Student: The target is a bacterial glutaredoxin: MNKPSTEEIIRRQIADNPVIIYMKGSPEAPECGFSAKAIAALNTTSADLAFVNVLQAPFIRERLPKVSGWPTFPQLFVNGELIGGSDIICEMIDSGELQPLLQQATAAA

The starting nanobody, numbered sequentially along its chain, is: EVQLVESGGGLVQTGDSLRLSCAASGSISDFLIMAWFRQAPGKQRELVARVLTVGFATYADFAKVRFTISRDTAKQTVYLQMSSLRPEDTAVYYCAVQRGLDWYWGQGTQVTVSS

Predicted structure:
């Protein structure tokens, strides 16, 4: 296959970026309340985030829910594992369970 | 060549408990999420619960109080403990596992809750 499909692009993004969030907007300018809530919670950590603004990537916005099985945005992946969306990100930060995963994923960089 | 074998389903009465098990086999040390889904007649398949590699579990709203998901990493087995069962819990329950971005599905086990 000479051109990567949208699914292949998504798989490469997740493989190449230990911490990546698919969101509406950017971390500097979230464009929906759920994306803003997730970013605010992640900003309490020192993790470096890769991101995809799905409002500027309509093929990824359409395909990612089918690939991941998660229907909404944002979607956070850490070392390929789909953590979840806004509520789960916040819950795991509140419990202290997300921070070690983020630190382990970024420490090998 | 991931194979998933569900067990533990059956016919029970309202208020009963059941424990579903799903053993994964094949080349399997790399599983990420393990999960349970269900599908009632005429409805779409829906998530019941999932558990991450670190043991963090998430549940659908209908399952939050009555169901518990857990995993045994050494056996590569995921469990669903269901309590206080209701007729609306009647469905085929499927286990699923994530390996990479790929999902693998079992054939399902029937749970029927009589009133």
């Amino acid at each position: 296959m000479n051109k990567p499909s949208t699914e292949e692009i998504i798989r490469r993004q997740i493989a190449d970026n230990p911490v990546i969030i698919y969101m509406k907007g950017s971390p500097e300018a979230p464009e929906c309340g759920f994306s803003a809530k997730a970013i605010a919670a992640l900003n309490t950590t020192s993790a470096d985030l890769a991101f995809v603004n799905v409002l500027q990537a309509p093929f990824i916005r359409e395909r990612l829910p089918k690939v991941s099985g998660w229907p909404t945005f944002p979607q956070l992946f850490v070392n390929g594992e789909l953590i979840g969306g806004s509520d789960i990100i916040c819950e795991m930060i509140d419990s202290g369970e997300l921070q070690p995963l983020l630190q382990q994923a970024t420490a090998a960089a | 060549e991931v194979q998933l074998v569900e067990s533990g389903g059956g016919l029970v009465q309202t208020g009963d408990s059941l424990r579903l098990s799903c053993a994964a086999s094949g080349s399997i040390s790399d599983f990420l999420i393990m999960a349970w889904f269900r599908q009632a007649p005429g409805k779409q398949r829906e998530l019941v619960a999932r558990v991450l590699t670190v043991g963090f579990a998430t549940y659908a709203d209908f399952a939050k109080v009555r169901f518990t998901i857990s995993r045994d990493t050494a056996k590569q087995t995921v469990y669903l403990q269901m309590s206080s069962l209701r007729p609306e819990d009647t469905a085929v329950y499927y286990c699923a596992v994530q390996r990479g971005l790929d999902w693998y599905w079992g054939q399902g086990t029937q749970v029927t809750v009589s009133s």

Tutor: All structures and outcomes here are computed, so each verdict rests on a model's scoring of the interface rather than on an experiment.

Student: What does T53S do in the binder's CDR2?

Tutor: It is predicted to be advantageous, and this variant becomes the incumbent. Thr53 hydrogen-bonds to target Glu81 through both backbone and side chain, and also packs against it. Ser53 keeps the bonds without the packing, suggesting that the hydroxyl matters and the methyl is dispensable.

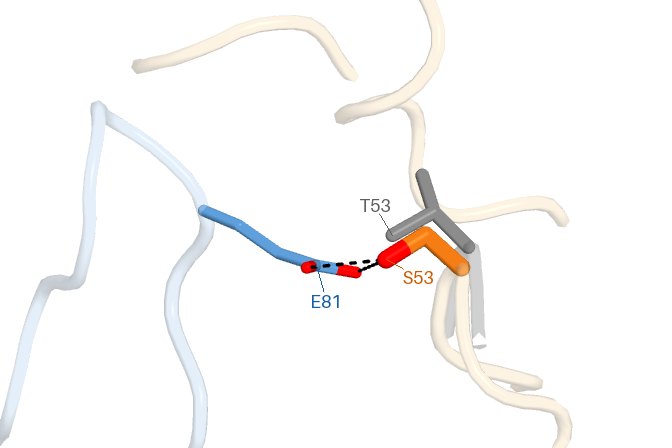
T53S beside target Glu81, with the old side chain gray, the new one orange and target residues blue. Only one of the repeated predictions is pictured each time, with dashes for its possible hydrogen bonds; the text counts only contacts that most of the models share.

Student: What about S53R, F56R and L101Y together?

Tutor: Predicted affinity is much lower, and the model finds no reliable binding arrangement. The mutations remove the hydroxyl at Glu81, put charge where Phe56 meets target Ile88, Glu91 and Met92, and enlarge the CDR3 residue lying against target Ile10, Ile14 and Val67. Any of them could be responsible.

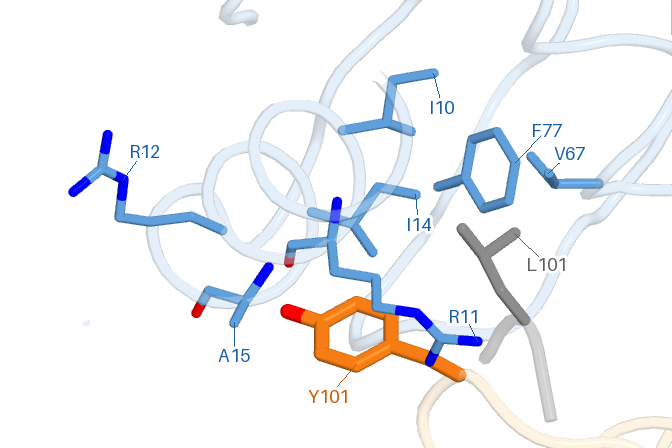
L101Y overlaid on the earlier pose, near target Ile10, Arg11, Ile14 and Val67.

Student: And F31Y, L32W and I33V in CDR1?

Tutor: They bring a large predicted gain, and all three carry forward. Tyr31 rests on target Asn79 as Phe31 does, and Trp32, like Leu32, only grazes Glu81. Val33 keeps Glu81 but releases Leu82, while binder Leu101 loses target Phe77. These contacts don't explain the gain, and no single mutation can claim it.

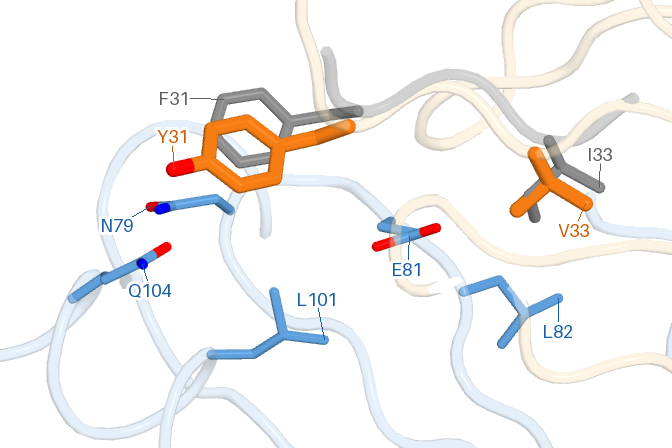
I33V and F31Y with target Asn79, Glu81 and Leu82.

Student: How does R50P fare?

Tutor: It is far inferior by the score, with no dependable pose. The incumbent's Arg50, in CDR2, lies against target Trp70 and hydrogen-bonds to the backbone of Leu82 and Ile83. Proline cannot donate those bonds and may also distort the binder's backbone.

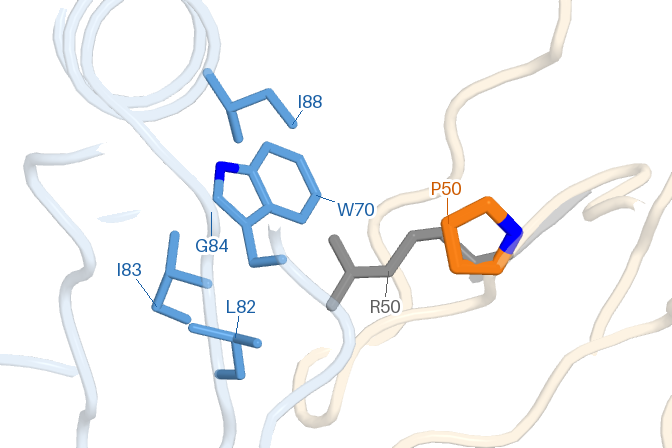
R50P superimposed on the earlier pose, near target Trp70, Leu82 and Ile83.

Student: What happens with Y31F?

Tutor: It is predicted to be tolerated, with essentially no change, so Tyr31 stays. Tyrosine packs on target Asn79, whereas phenylalanine only brushes Asn79, Glu81, Leu101 and Gln104. The hydroxyl seems to add little here, which points to Trp32, Val33 or both as the source of the CDR1 gain.

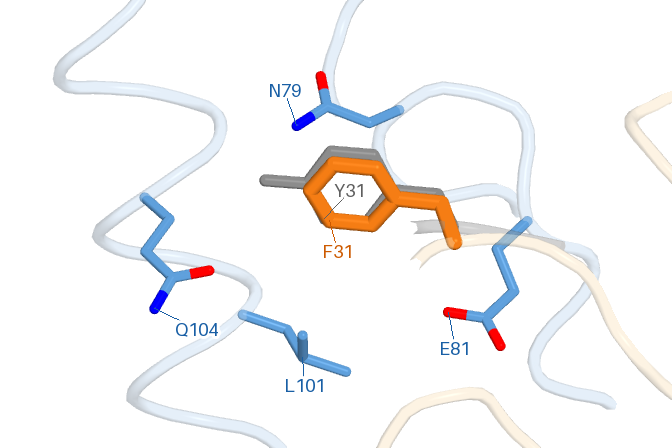
Y31F among target Asn79, Glu81, Leu101 and Gln104.

Student: What about L101W in CDR3?

Tutor: The result is a large predicted loss, and the complex becomes uncertain. Binder Leu101 nestles against target Glu7, Ile10, Arg11, Ile14, Val67 and Ser68, all in helices. Tryptophan is hydrophobic too, but its rigid double ring is probably too bulky for that space.

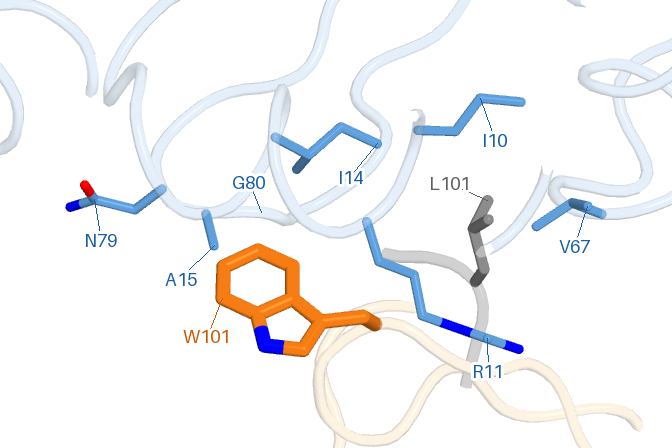
L101W beside target Ile10, Arg11, Ile14 and Val67.

Student: And Q98R, in the same loop?

Tutor: It is predicted to be severely damaging. Arg98 keeps the hydrogen bond that Gln98 makes to the backbone of target Ser68, and Phe56 gains contact with target Glu97. However, Arg50 leaves target Trp70, and Trp103 loses its bond to the backbone of target Val67. The longer, charged side chain apparently unsettles other contacts.

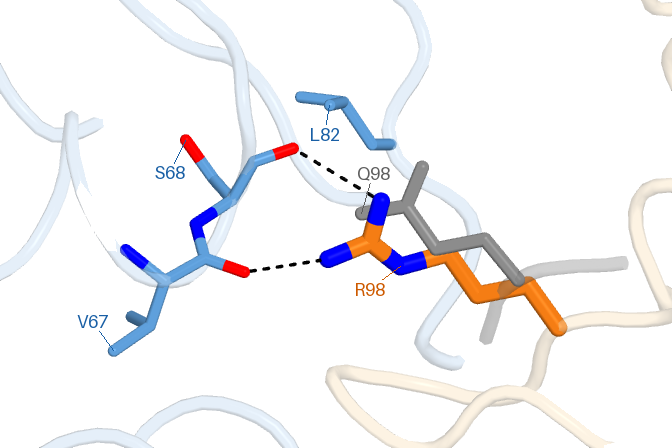
Q98R near target Val67, Ser68 and Leu82.

Student: What comes of combining V33K, V54F and Q98M?

Tutor: This variant scores as far inferior and has no credible docking. Lysine adds charge where Val33 meets Glu81, phenylalanine adds bulk where Val54 meets target Leu101, and methionine lacks the amide for bonding to Ser68. Their effects cannot be separated.

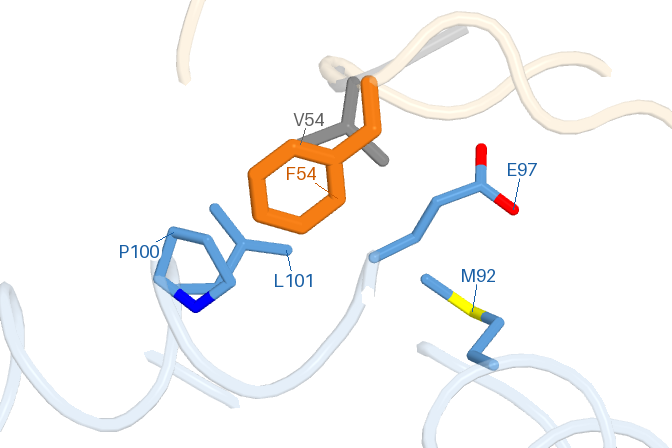
V54F placed on the earlier pose, near target Met92, Glu97, Pro100 and Leu101.

Student: How about R99Y?

Tutor: Predicted affinity falls sharply, and no trustworthy pose emerges. Arg99 in CDR3 lies against Gly80 in a target loop. A stiff ring may fit there less well than a flexible chain, but that contact alone hardly explains so large a loss.

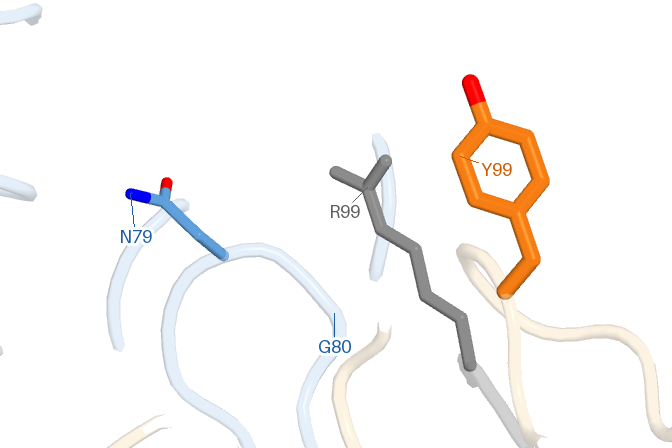
R99Y overlaid on the earlier pose, beside target Asn79 and Gly80.

Student: What does V33R do?

Tutor: It causes a large predicted loss, leaving the binder's placement unresolved. Val33 packs against target Glu81, so a positive charge might look attractive. Yet both the arginine and lysine variants fare badly, suggesting that this spot has room only for a compact side chain.

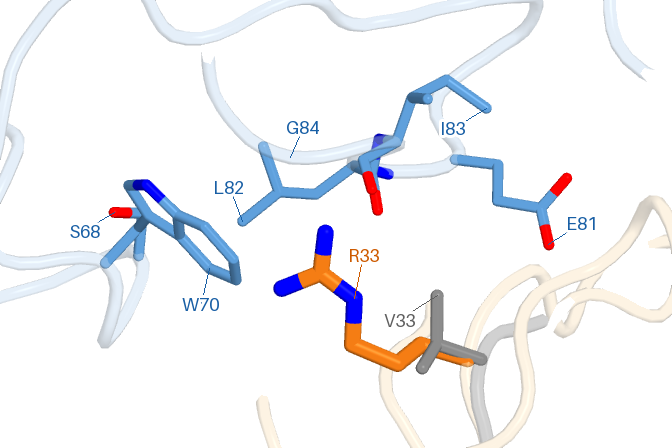
V33R superimposed on the earlier pose, near target Trp70, Glu81 and Leu82.

Student: And R50G?

Tutor: The mutation is predicted to be highly damaging, with no convincing complex. Glycine leaves nothing to reach target Trp70 or the backbone of Leu82 and Ile83. Since it lacks proline's rigidity and still loses, the missing arginine side chain is the likely common cause.

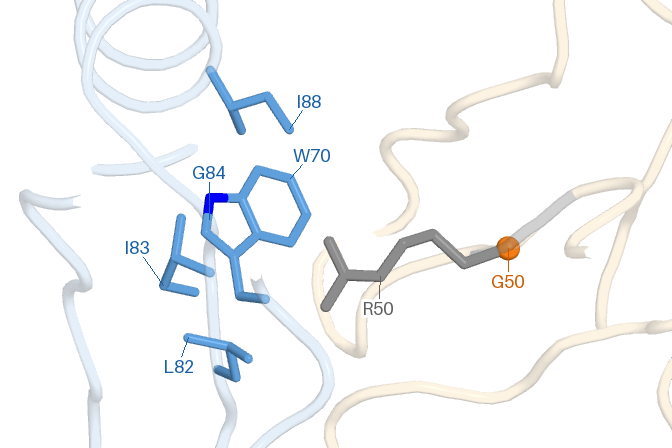
R50G placed on the earlier pose, near target Trp70, Leu82 and Ile83.

Student: What about Y31D, S53N and G100N?

Tutor: Together they are far inferior by the score, and the pose is unreliable. Asp31 replaces the ring on Asn79 with a negative charge, and Asn53 alters the group bonded to Glu81. Gly100 makes a backbone-to-backbone hydrogen bond with target Gly80, a close approach that a side chain could hinder. The blame can't be apportioned.

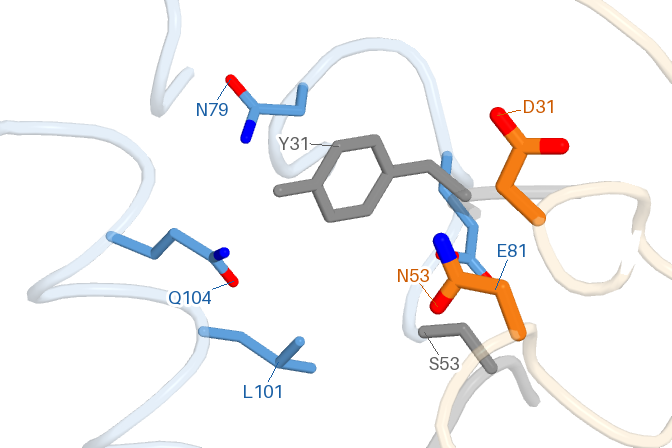
S53N and Y31D with target Asn79, Glu81, Leu101 and Gln104.

Student: How do Y31W, L52N and F56N fare?

Tutor: Predicted affinity is far lower, without a well-defined pose. In the incumbent, Leu52 contacts target Glu81, Ile83 and Met92, while Phe56 covers the neighbouring helix. Two small polar residues probably serve this largely hydrophobic patch poorly, though the bigger ring at 31 may contribute.

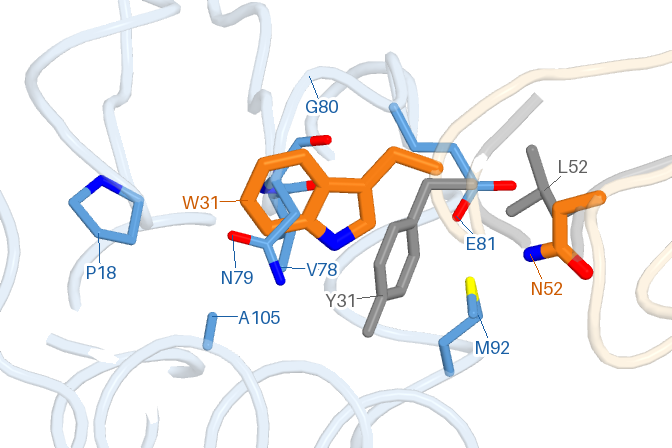
Y31W and L52N overlaid on the earlier pose, near target Asn79, Glu81 and Met92.

Student: What happens with R50Y?

Tutor: A large predicted loss follows, and the model cannot place the binder reliably. Tyrosine could in principle stack on target Trp70, but its single hydroxyl is probably a poor substitute for arginine's several donors at the backbone of Leu82 and Ile83.

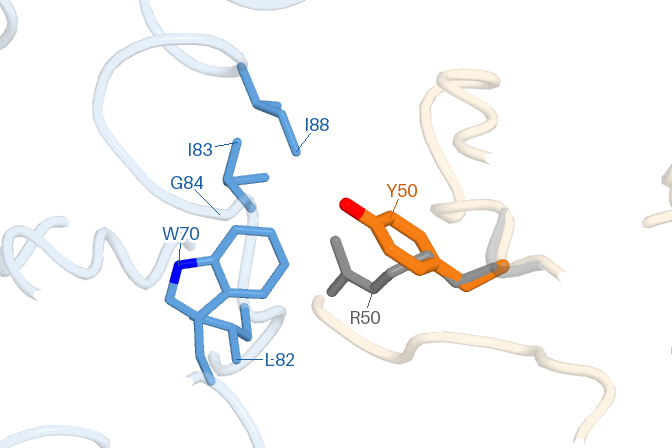
R50Y superimposed on the earlier pose, beside target Trp70, Leu82 and Ile83.

Student: And Y31M, L52F and F56G?

Tutor: The combination is predicted to be very damaging, with the docking in doubt. Met31 gives up the ring on Asn79, Phe52 may crowd Ile83 and Met92, and Gly56 has no side chain to cover Ile88. No one mutation is isolated.

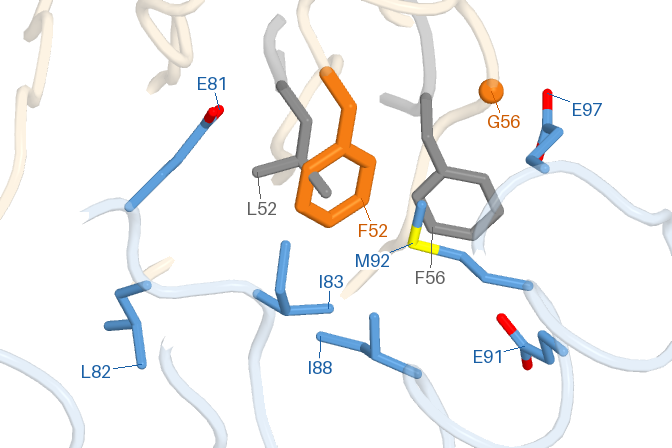
L52F and F56G with target Ile83, Ile88, Glu91 and Met92.

Student: What does V54Y do in CDR2?

Tutor: It is far inferior by the score. Like valine, Tyr54 packs on target Leu101, and it adds a hydrogen bond to target Gln104, so the contacts don't account for the loss. The phenylalanine variant also loses, so an aromatic ring may simply be too large here.

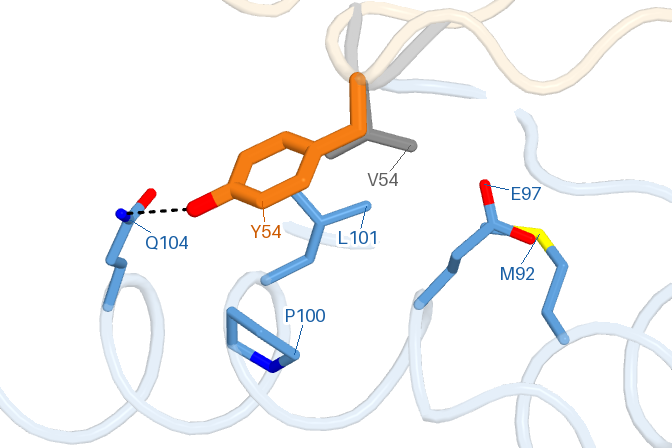
V54Y near target Glu97, Leu101 and Gln104.

Student: How about F56L?

Tutor: Predicted affinity drops steeply. Phe56 spans Ile88, Glu91 and Met92 along a target helix, whereas Leu56 reaches only Met92. Hydrophobic character alone seems insufficient, and the breadth of the ring is probably what counts.

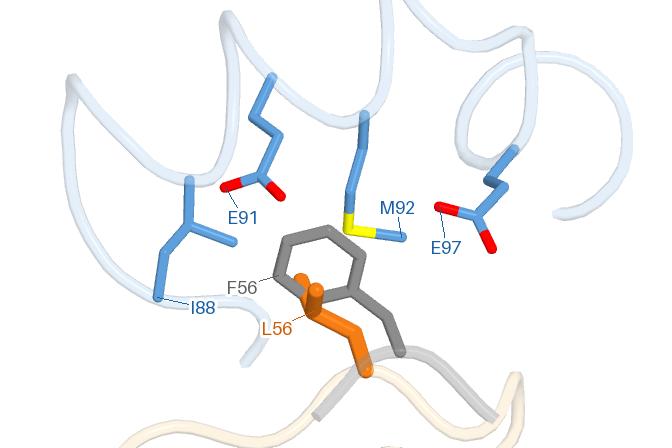
F56L against target Ile88, Glu91 and Met92.

Student: What about L101I?

Tutor: It gives a predicted gain and becomes the incumbent. Binder Ile101 keeps target Glu7, Ile10, Arg11, Val67 and Ser68 but releases Ile14, and elsewhere Tyr31 gains a hydrogen bond to target Gln104. The different branching may seat the binder slightly differently, without the bulk of an aromatic ring.

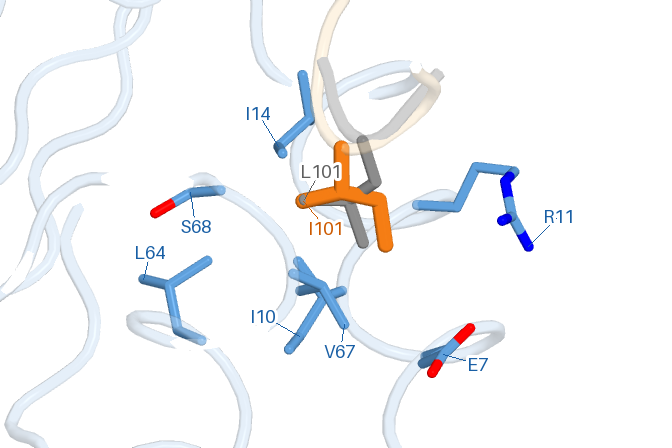
L101I among target Glu7, Ile10, Arg11, Ile14, Val67 and Ser68.

Student: And R50I, D102Y and W103N?

Tutor: They produce a large predicted loss and no secure pose. Ile50 cannot make arginine's hydrogen bonds, and Tyr102 removes Asp102's salt bridge with target Arg11. Asn103 replaces a tryptophan that bonds to the Val67 backbone and packs on Ser68. Losing Arg50 might suffice, so the other two remain unjudged.

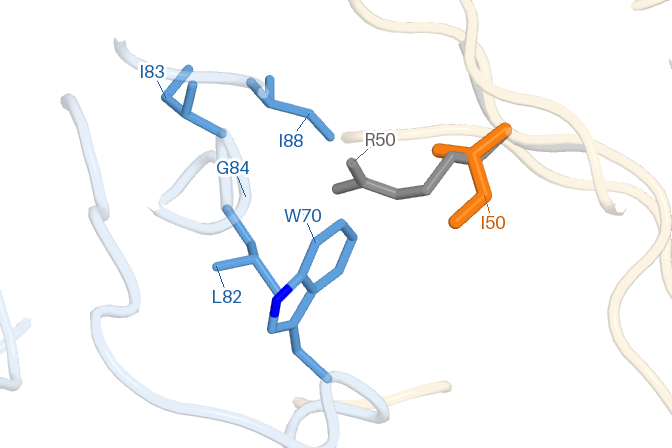
R50I placed on the earlier pose, near target Trp70, Leu82 and Ile83.

Student: Which design is best overall?

Tutor: The one carrying F31Y, L32W, I33V, T53S and L101I. It is far superior to the start by the score, and its interface is predicted with confidence.

Its sequence is: EVQLVESGGGLVQTGDSLRLSCAASGSISDYWVMAWFRQAPGKQRELVARVLSVGFATYADFAKVRFTISRDTAKQTVYLQMSSLRPEDTAVYYCAVQRGIDWYWGQGTQVTVSS

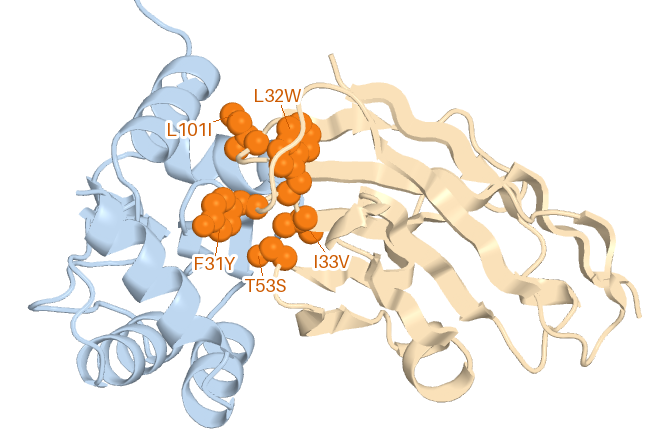
The whole final complex, with the target pale blue, the binder pale orange and side chains that differ from the start as orange spheres.

Student: So what does this target want from a binder?

Tutor: Along the target strand from Glu81 to Ile83, the predictions favor Arg50 bonding to the backbone, a small hydroxyl at 53 and a compact residue at 33. Over target Ile83, Ile88, Met92 and Leu101, they favor a hydrophobic CDR2, with the broad Phe56 and small Val54 beside Leu52. In CDR1, tyrosine or phenylalanine suits 31, and Trp32 and Val33 are best kept together.

In CDR3, they favor a branched aliphatic residue at 101, preferably isoleucine, against target Ile10 and Val67, along with Gln98 and Arg99. Gly100 and Trp103 bond to the target's backbone and Asp102 pairs with Arg11, though these three, like Leu52, are only changed in combinations.

The predictions argue against replacing Arg50, shrinking Phe56, putting arginine at 33 or 98, or placing bulky aromatic rings at 54, 99 or 101.